# Mutations in a nanobody designed against SdhE

The target was SdhE, an assembly factor that helps attach FAD to succinate dehydrogenase. The site spanned helices and loops and carried both acidic and basic side chains.

Target sequence: MTGLILSSAELDPRRRRILFRCWHRGIREMDLILGQFAEAEIAQMDEATLDELERIMSEEDQDLVKYITGASPVPAHLQTPLFERIAACRPDFSPVTLEGLGRSE

Starting nanobody: DVQLVESGGGVVQPGGSLRLSCVASGYTDDIELMGWYRQAPGKEREKVAHINKFGHTNYADSAKGRFTISRDESKNTVYLQMNSLRPEDTAAYYCRARDEYNYRKYWGQGTLVTVSS

Predicted starting complex, target first:
């Protein structure tokens, strides 16, 4: 009863699928970087931002790690404010925090 | 299940060109990334080039300016045009795909490229 309209805890199908894909990259660093970023922000993203996030998510994960760590220069198509924010993200690798992933850090 | 079949490898002289093809078959609707890796004898397999479903490409430094990756969505085929080939390009070239739904990664059997005079 309570919270049906105001809870907003239930994400629409597109956002739920994107969030799932962010957490399941197959490289621990990318899981944490994309997963924690999306968990904190996806409810507020407009469709253009979701489109940009999906473009970033279509890259090879080992390449994304190199761009984020500075081991490779960021290609022009990823030089966007959204990618800059993702690259600045500092995920929490603590086991306790990983289990409580409903919180932005 | 996805199968990848490479073709187009062969023997070519330095400075020559080859075009590799990789045809994807099976359940291909969810493929989001395709590309090429290569492995020379005694070396680790390394990236050559990738193209995603949005058409964005990425090249290893060794490939930039000489190789071009492209995709024909209607045929589930990705190509690698290799120009100005050098002996150090000699390797087995492997096609790779990643689907977006379950993040499975698929490899082809490889096609051999030999660059020698």
């Amino acid at each position: 009863m309570t919270g049906l309209i105001l809870s907003s805890a239930e994400l629409d199908p597109r956002r739920r699928r994107i969030l799932f894909r962010c957490w399941h990259r197959g490289i621990r660093e990318m899981d944490l970087i994309l997963g924690q970023f999306a968990e904190a922000e996806i409810a507020q993203m407009d469709e253009a931002t979701l489109d940009e996030l999906e473009r970033i998510m279509s890259e090879e994960d080992q390449d994304l790690v190199k761009y984020i760590t500075g081991a490779s220069p960021v290609p022009a198509h990823l030089q966007t404010p959204l990618f800059e924010r993702i690259a600045a993200c500092r995920p929490d690798f603590s086991p306790v925090t990983l289990e409580g992933l409903g919180r932005s850090e | 299940d996805v199968q990848l079949v490479e073709s187009g490898g062969g023997v070519v002289q330095p400075g020559g060109s080859l075009r590799l093809s990789c045809v994807a078959s099976g359940y291909t609707d969810d493929i989001e990334l395709m590309g090429w890796y290569r492995q020379a004898p005694g070396k680790e397999r390394e990236k050559v080039a990738h193209i995603n479903k949005f058409g964005h490409t990425n090249y290893a430094d060794s490939a930039k300016g000489r190789f071009t990756i492209s995709r024909d969505e209607s045929k589930n085929t990705v190509y690698l045009q290799m120009n100005s080939l050098r002996p150090e390009d000699t390797a087995a070239y492997y096609c790779r795909a990643r689907d977006e739904y379950n993040y499975r990664k698929y490899w082809g059997q490889g096609t051999l490229v030999t660059v020698s005079s």

All structures and outcomes were computed, so a higher or lower rank reflects predicted binding rather than a measurement. Residues are numbered sequentially along each chain, not by an antibody scheme.

## Trial 1: F54→Y and N58→S

Both mutations lay in the binder's CDR2, where F54 packed against target R55 and S58, and N58 hydrogen-bonded to target Y67. The pair ranked higher than the starting design and was kept.

Y54 preserved the packing, while the shorter serine hydrogen-bonded to target D63 instead. In the binder's CDR3, E100 gained a salt bridge to target R21 and R98 lost one to target E60. Either mutation could have contributed.

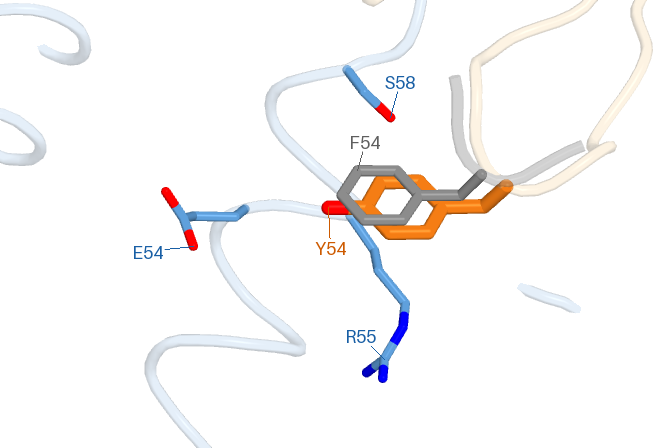
F54→Y beside target E54, R55 and S58, with the old side chain gray, the new one orange and target residues blue. Each close-up shows one of several predicted models, with close polar atoms joined by dashes; the text follows the consensus of the predictions, so the two can differ.

## Trial 2: N52→L

Binder N52, in CDR2, lay against target S58 and hydrogen-bonded to it and to E59. With leucine there, the design ranked far lower than the best design so far.

No reliable binding pose emerged. Leucine is close to asparagine in size but has no side-chain hydrogen-bonding groups, which this polar spot probably required.

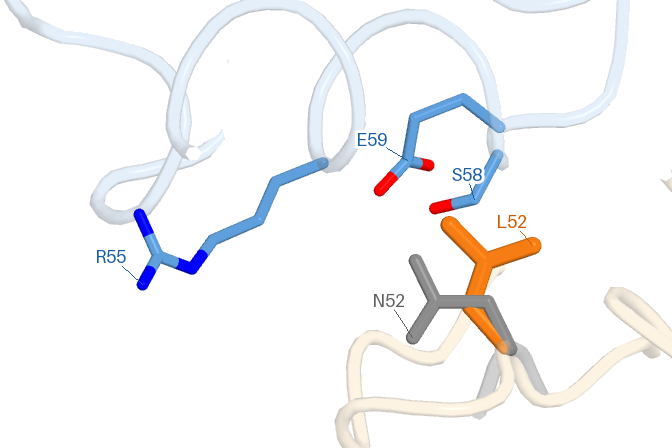
N52→L, laid onto the earlier design's pose, near target R55, S58 and E59.

## Trial 3: H56→Y and Y101→D

The binder's H56 (CDR2) rested on target H77, and its Y101 (CDR3) on target R17. This variant ranked higher and became the best design so far.

Y56 still packed on H77, and D101 formed a salt bridge with R17. Pairing an acid with that arginine was a plausible source of the gain, although the larger ring at 56 may also have helped.

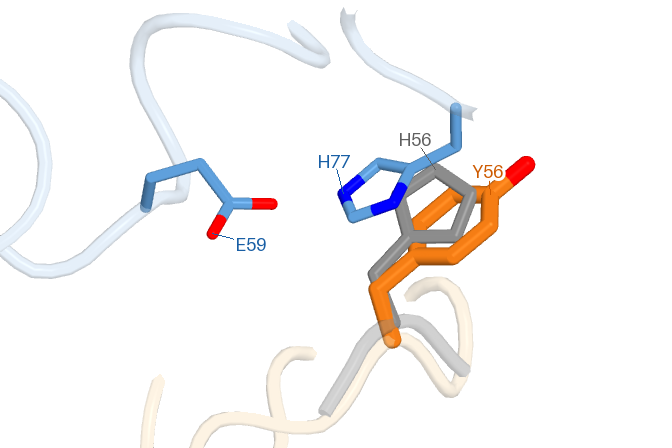
H56→Y with target E59 and H77.

## Trial 4: Y54→F

Binder Y54, which packed against target R55 and S58, was returned to phenylalanine. The reversion ranked lower and was discarded.

F54 kept both contacts and also reached target E54, but binder E32 lost its salt bridge to target R21. This single change favored tyrosine, although no hydrogen bond from its hydroxyl explained the preference.

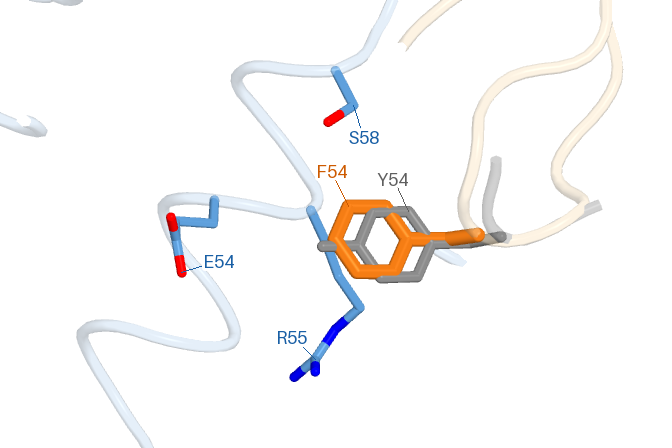
Y54→F next to target E54, R55 and S58.

## Trial 5: R98→I

In the binder's CDR3, R98 hydrogen-bonded to the target backbone at M57, S58 and E59 and formed a salt bridge with D61, while lying near the like-charged R25. Isoleucine in its place ranked lower.

I98 only grazed target E60, and binder Y103 lost its hydrogen bond to target D61. Binder Y54 and Y103 gained some packing, but binder K53 came near the like-charged target R21. The arginine's polar network apparently outweighed any repulsion from R25.

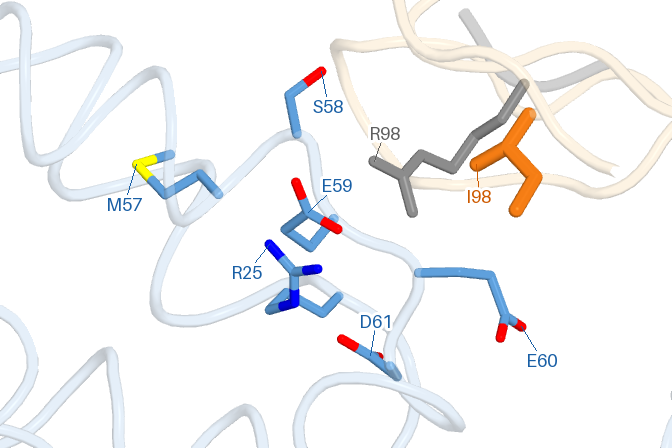
R98→I among target R25, M57, S58, E59, E60 and D61.

## Trial 6: N52→W

Tryptophan replaced binder N52, which packed on target S58 and hydrogen-bonded to E59. The result ranked far below the best design so far.

As with leucine, the complex could not be modelled with confidence. The bulky ring probably could neither fit the space nor reproduce the amide's hydrogen bonding.

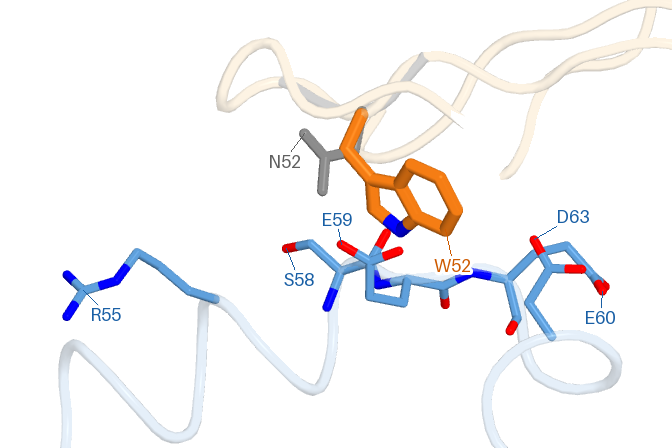
N52→W, laid onto the earlier design's pose, near target S58, E59 and E60.

## Trial 7: Y56→Q and Y103→L

Binder Y56 packed on target H77, while Y103, in CDR3, both packed against and hydrogen-bonded to target R25 and D61. Together, the mutations ranked far lower.

Q56 stayed on H77, but L103 merely brushed target H24. The hydrogen bond from binder S58 to target D63 and the salt bridge from binder R98 to target D61 also disappeared. The contacts pointed mainly to position 103, though the pairing left this unproven.

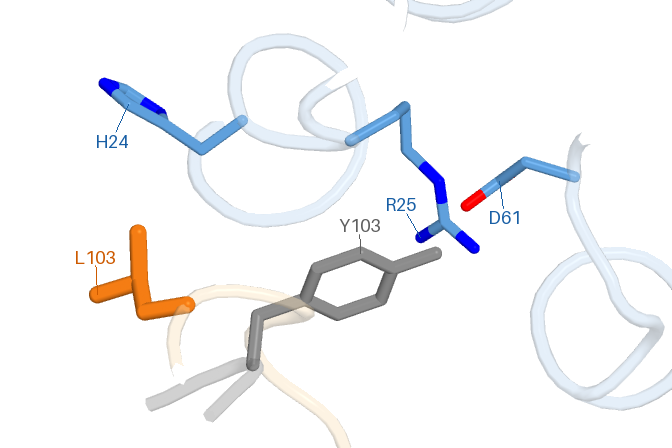
Y103→L with target H24, R25 and D61.

## Trial 8: L33→V and D101→Y

The binder's L33, in CDR1, packed on target E60, and its D101 formed the salt bridge with target R17. The double mutant ranked lower.

V33 still met E60, whereas Y101 made only glancing contact with target R17, R21 and H24. Binder R98 also lost its links to target D61 and the S58 backbone. Giving up the charge pair at 101 was a likely cost, but the shorter side chain at 33 could have added to it.

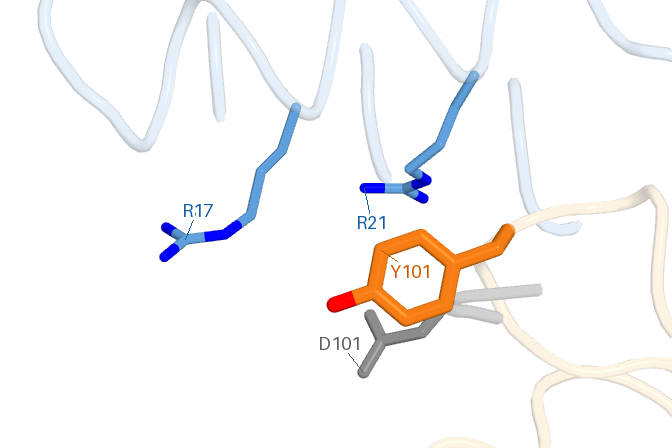
D101→Y near target R17 and R21.

## Trial 9: Y103→R

Binder Y103, the ring lying against target R25 and D61, was changed to arginine alone. This lowered the rank.

R103 found no lasting contact. Neighboring binder N102 packed on target R25 and hydrogen-bonded to its backbone, but evidently did not compensate. A neutral aromatic ring can lie against an arginine, whereas another positive charge would probably be repelled.

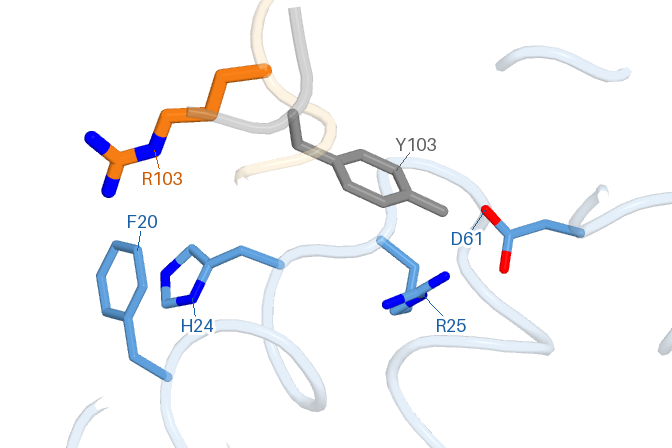
Y103→R with target F20, H24, R25 and D61.

## Trial 10: E32→L and R96→I

Binder E32 (CDR1) formed a salt bridge with target R21 and a hydrogen bond with target S58, and binder R96 (CDR3) paired with target E60. With both made hydrophobic, the design ranked far lower.

L32 scarcely reached target S58, and I96 had no stable partner. Binder R98 lost its hydrogen bonds to the target backbone, while binder Y103 gained packing on target H24. Removing charges from such a charged interface probably disturbed the surrounding network, but the two effects could not be separated.

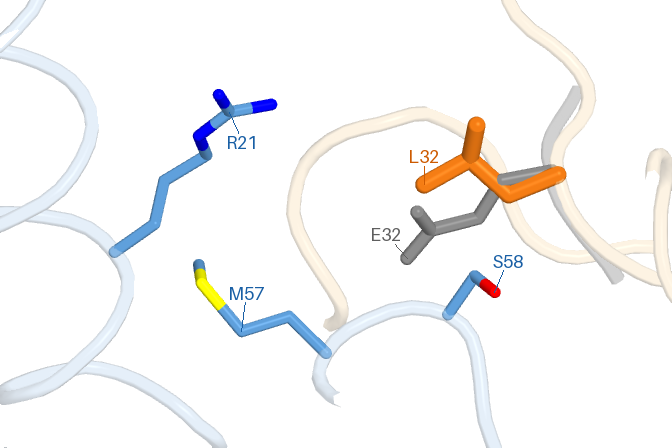
E32→L beside target R21, M57 and S58.

## Trial 11: R98→F and Y103→I

Binder R98 held the target backbone from M57 to E59 and paired with D61, while binder Y103 engaged target R25 and D61. Replacing both sent the design far down the ranking.

F98 made no consistent contact, and I103 only skimmed R25. Neither side chain could hydrogen-bond, and the outcome agreed with the earlier single mutations at these positions.

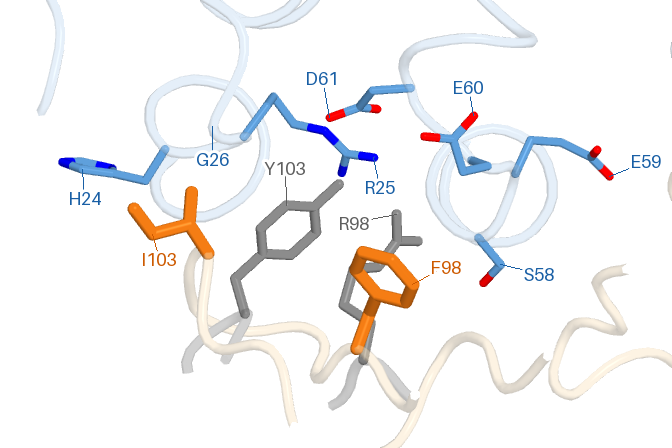
R98→F and Y103→I around target R25, S58, E59 and D61.

## Trial 12: E32→D

Binder E32, which bridged to target R21 and hydrogen-bonded to target S58, was shortened by one methylene group. The variant ranked far higher and was carried forward as the best design so far.

D32 lost both interactions and only lightly touched target M57 and S58. Binder Y103 gained packing on target R21 and gave up its hydrogen bond to target D61. The shorter acid may have left room for R21 to settle against that ring, but the contacts did not explain so large a gain.

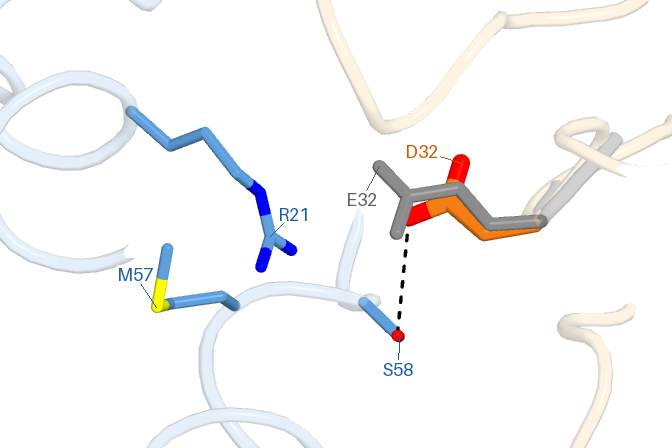
E32→D with target R21, M57 and S58.

## Trial 13: K53→Q and D101→K

The binder's K53, in CDR2, had only marginal contact with target S58, and its D101 paired with target R17. This combination ranked far lower than the best design so far.

Q53 gained a hydrogen bond to target S58, and binder K105 gained one to the backbone of target R25. However, K101 had no steady partner, and target R21 lost both its hydrogen bond to the binder's E100 backbone and its packing with Y103. A positive charge facing R17 and R21 was the likelier cause.

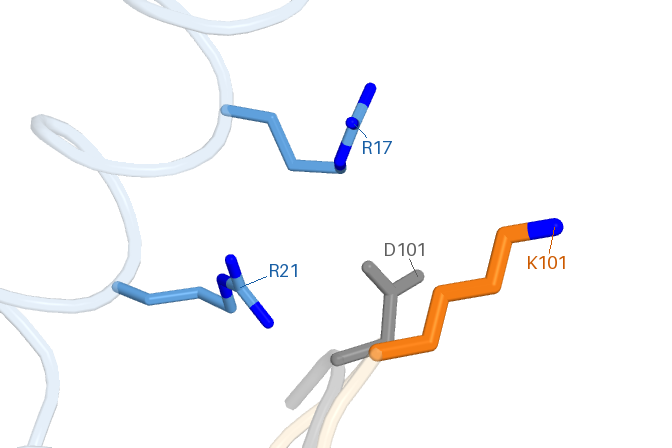
D101→K near target R17 and R21.

## Trial 14: N52→L

Leucine was tried again at binder position 52, now alongside D32. The asparagine still packed on target S58 and hydrogen-bonded to E59. Once more, the mutation ranked far lower.

This time a pose was obtained, with L52 packed on target S58 and E59 but without the hydrogen bond. Binder S58 lost target D63, and binder R98 lost target D61 and the M57 backbone. N52 therefore seemed to help position the contacts around it.

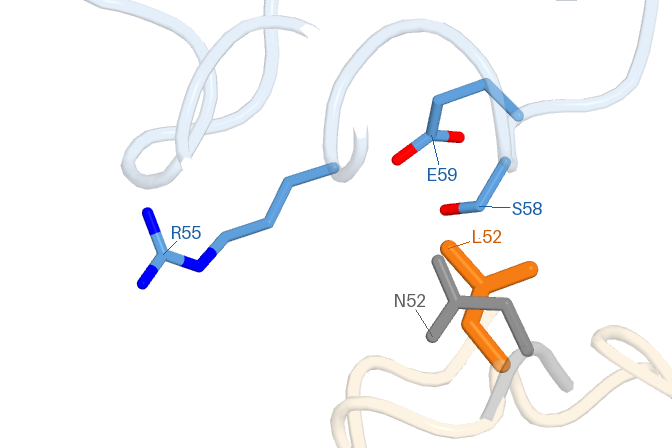
N52→L against target R55, S58 and E59.

## Trial 15: N52→Q and Y56→F

Two conservative mutations were made in the binder, at N52, which contacted target S58 and E59, and at Y56, which lay on target H77. They ranked lower.

Q52 kept the packing and the hydrogen bond to E59, and F56 remained on H77, so the contacts offered no explanation. The longer amide may have fitted less well, or the missing hydroxyl may have mattered.

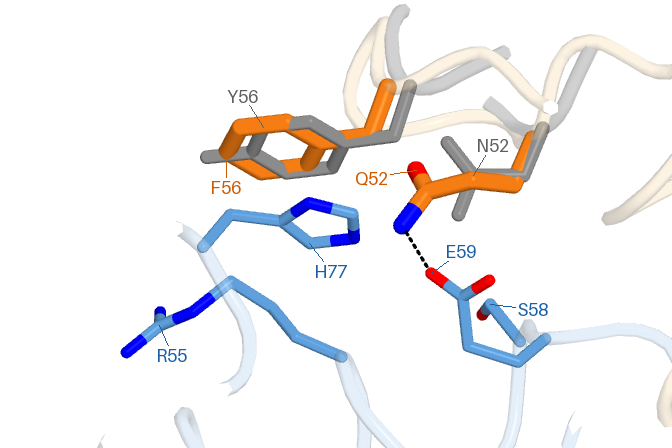
N52→Q and Y56→F with target R55, S58, E59 and H77.

## Trial 16: Y54→W and S58→E

Binder Y54 packed against target R55 and S58, and the binder's own S58 hydrogen-bonded to target D63. Enlarging both gave a lower rank.

W54 stayed on R55 and hydrogen-bonded to target S58, but E58 made only faint contact with target D63 and Y67. An acid facing D63 would be expected to fare worse than a small hydrogen-bond donor, though tryptophan was not tested alone.

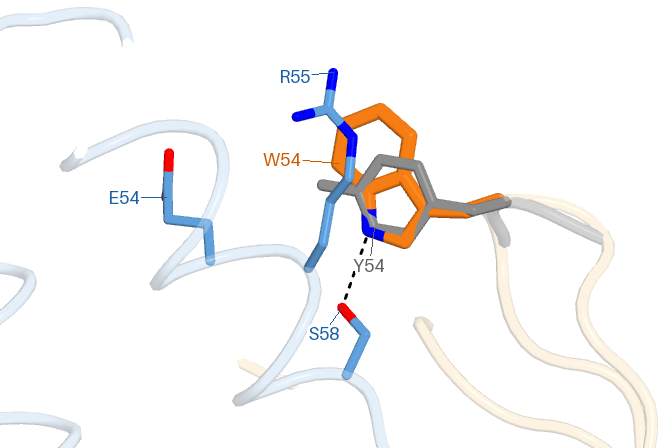
Y54→W beside target E54, R55 and S58.

## Trial 17: Y56→R and D101→K

Basic residues replaced binder Y56, on target H77, and binder D101, the partner of target R17. The design ranked below the best design so far.

R56 still packed on H77, and binder N52 gained a hydrogen bond to the backbone of target S58. K101 only grazed target R21, which lost its salt bridge to binder E100. This again suggested that the target's arginines preferred acidic neighbors, although R56 may have shared the cost.

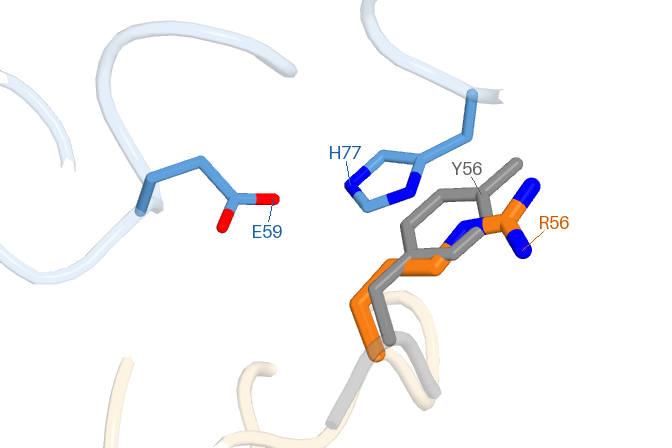
Y56→R near target E59 and H77.

## Trial 18: L33→Y and E100→S

Binder L33 packed on target E60, and binder E100 held target R21 through a salt bridge and a backbone hydrogen bond. The variant ranked far lower.

S100 kept only the backbone bond. Y33 still packed on E60, but binder R96 lost its salt bridge to that residue, and binder R98 lost the backbone of target S58. Both the missing charge and crowding by the larger ring were plausible causes.

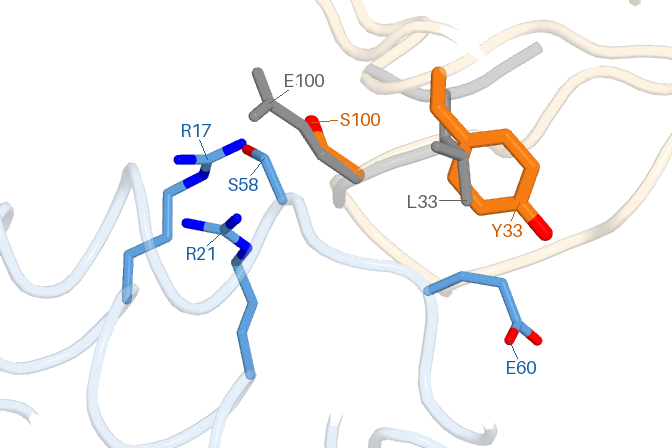
E100→S and L33→Y with target R17, R21, S58 and E60.

## Trial 19: K53→I and Y56→H

Binder K53 lay just within reach of target S58, and binder Y56 packed on target H77. With isoleucine and the original histidine in these positions, the rank fell far lower.

I53 had no persistent contact, while H56 stayed on H77 and added a hydrogen bond to target E59. Binder R96 lost its salt bridge to target E60, but the local contacts did not account for the size of the drop.

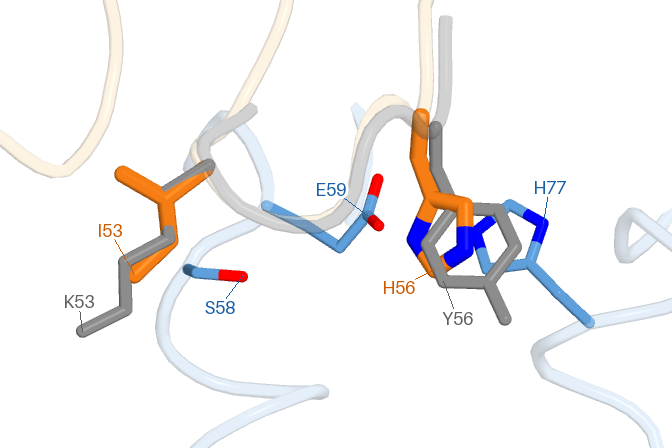
Y56→H and K53→I near target S58, E59 and H77.

## The final design

The best design overall came from trial 12 and carried E32→D, F54→Y, H56→Y, N58→S and Y101→D. It ranked far higher than the starting nanobody, and its interface was predicted with confidence.

Final nanobody: DVQLVESGGGVVQPGGSLRLSCVASGYTDDIDLMGWYRQAPGKEREKVAHINKYGYTSYADSAKGRFTISRDESKNTVYLQMNSLRPEDTAAYYCRARDEDNYRKYWGQGTLVTVSS

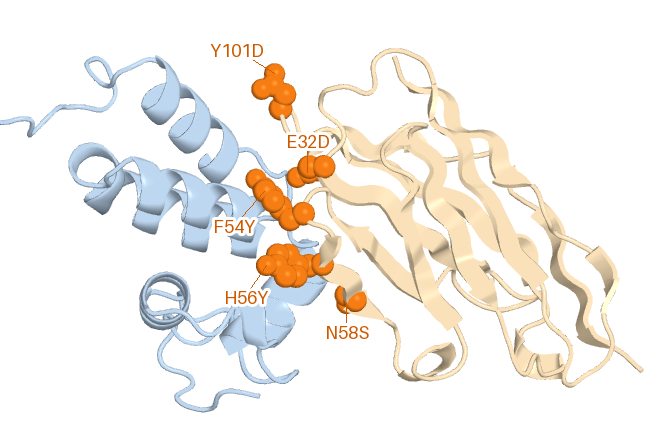
The whole final complex, with the target pale blue, the binder pale orange and the side chains that differ from the start as orange spheres.

## What this target wants from a binder

The predictions favored matching each charged patch of the target with the opposite charge. The binder's E100 and D101 met target R21 and R17, while its R96, R98 and framework K47 met target E60, D61 and D63. R98 also held the target backbone from M57 to E59. K47 was never varied, nor was binder H50, which packed with L33 on target E60.

Short polar side chains were favored at binder positions 32, 52 and 58: aspartate at 32, despite its slight contact, asparagine at 52 for target E59, and serine at 58 for target D63. Tyrosine was favored at 54 against target R55 and S58, at 56 against H77, and at 103 against R21 and R25. The evidence was clearest at 32, 52, 54, 98 and 103, where single mutations were tested.

The predictions argued against hydrophobic residues at binder positions 52 and 98 and against arginine at 103. Paired mutations also suggested avoiding lysine at 101, an acid at 58, loss of the charges at 96 and 100, and replacement of L33 or K53. An added hydrogen bond or packing contact was not enough to raise the rank when the surrounding polar network was disturbed.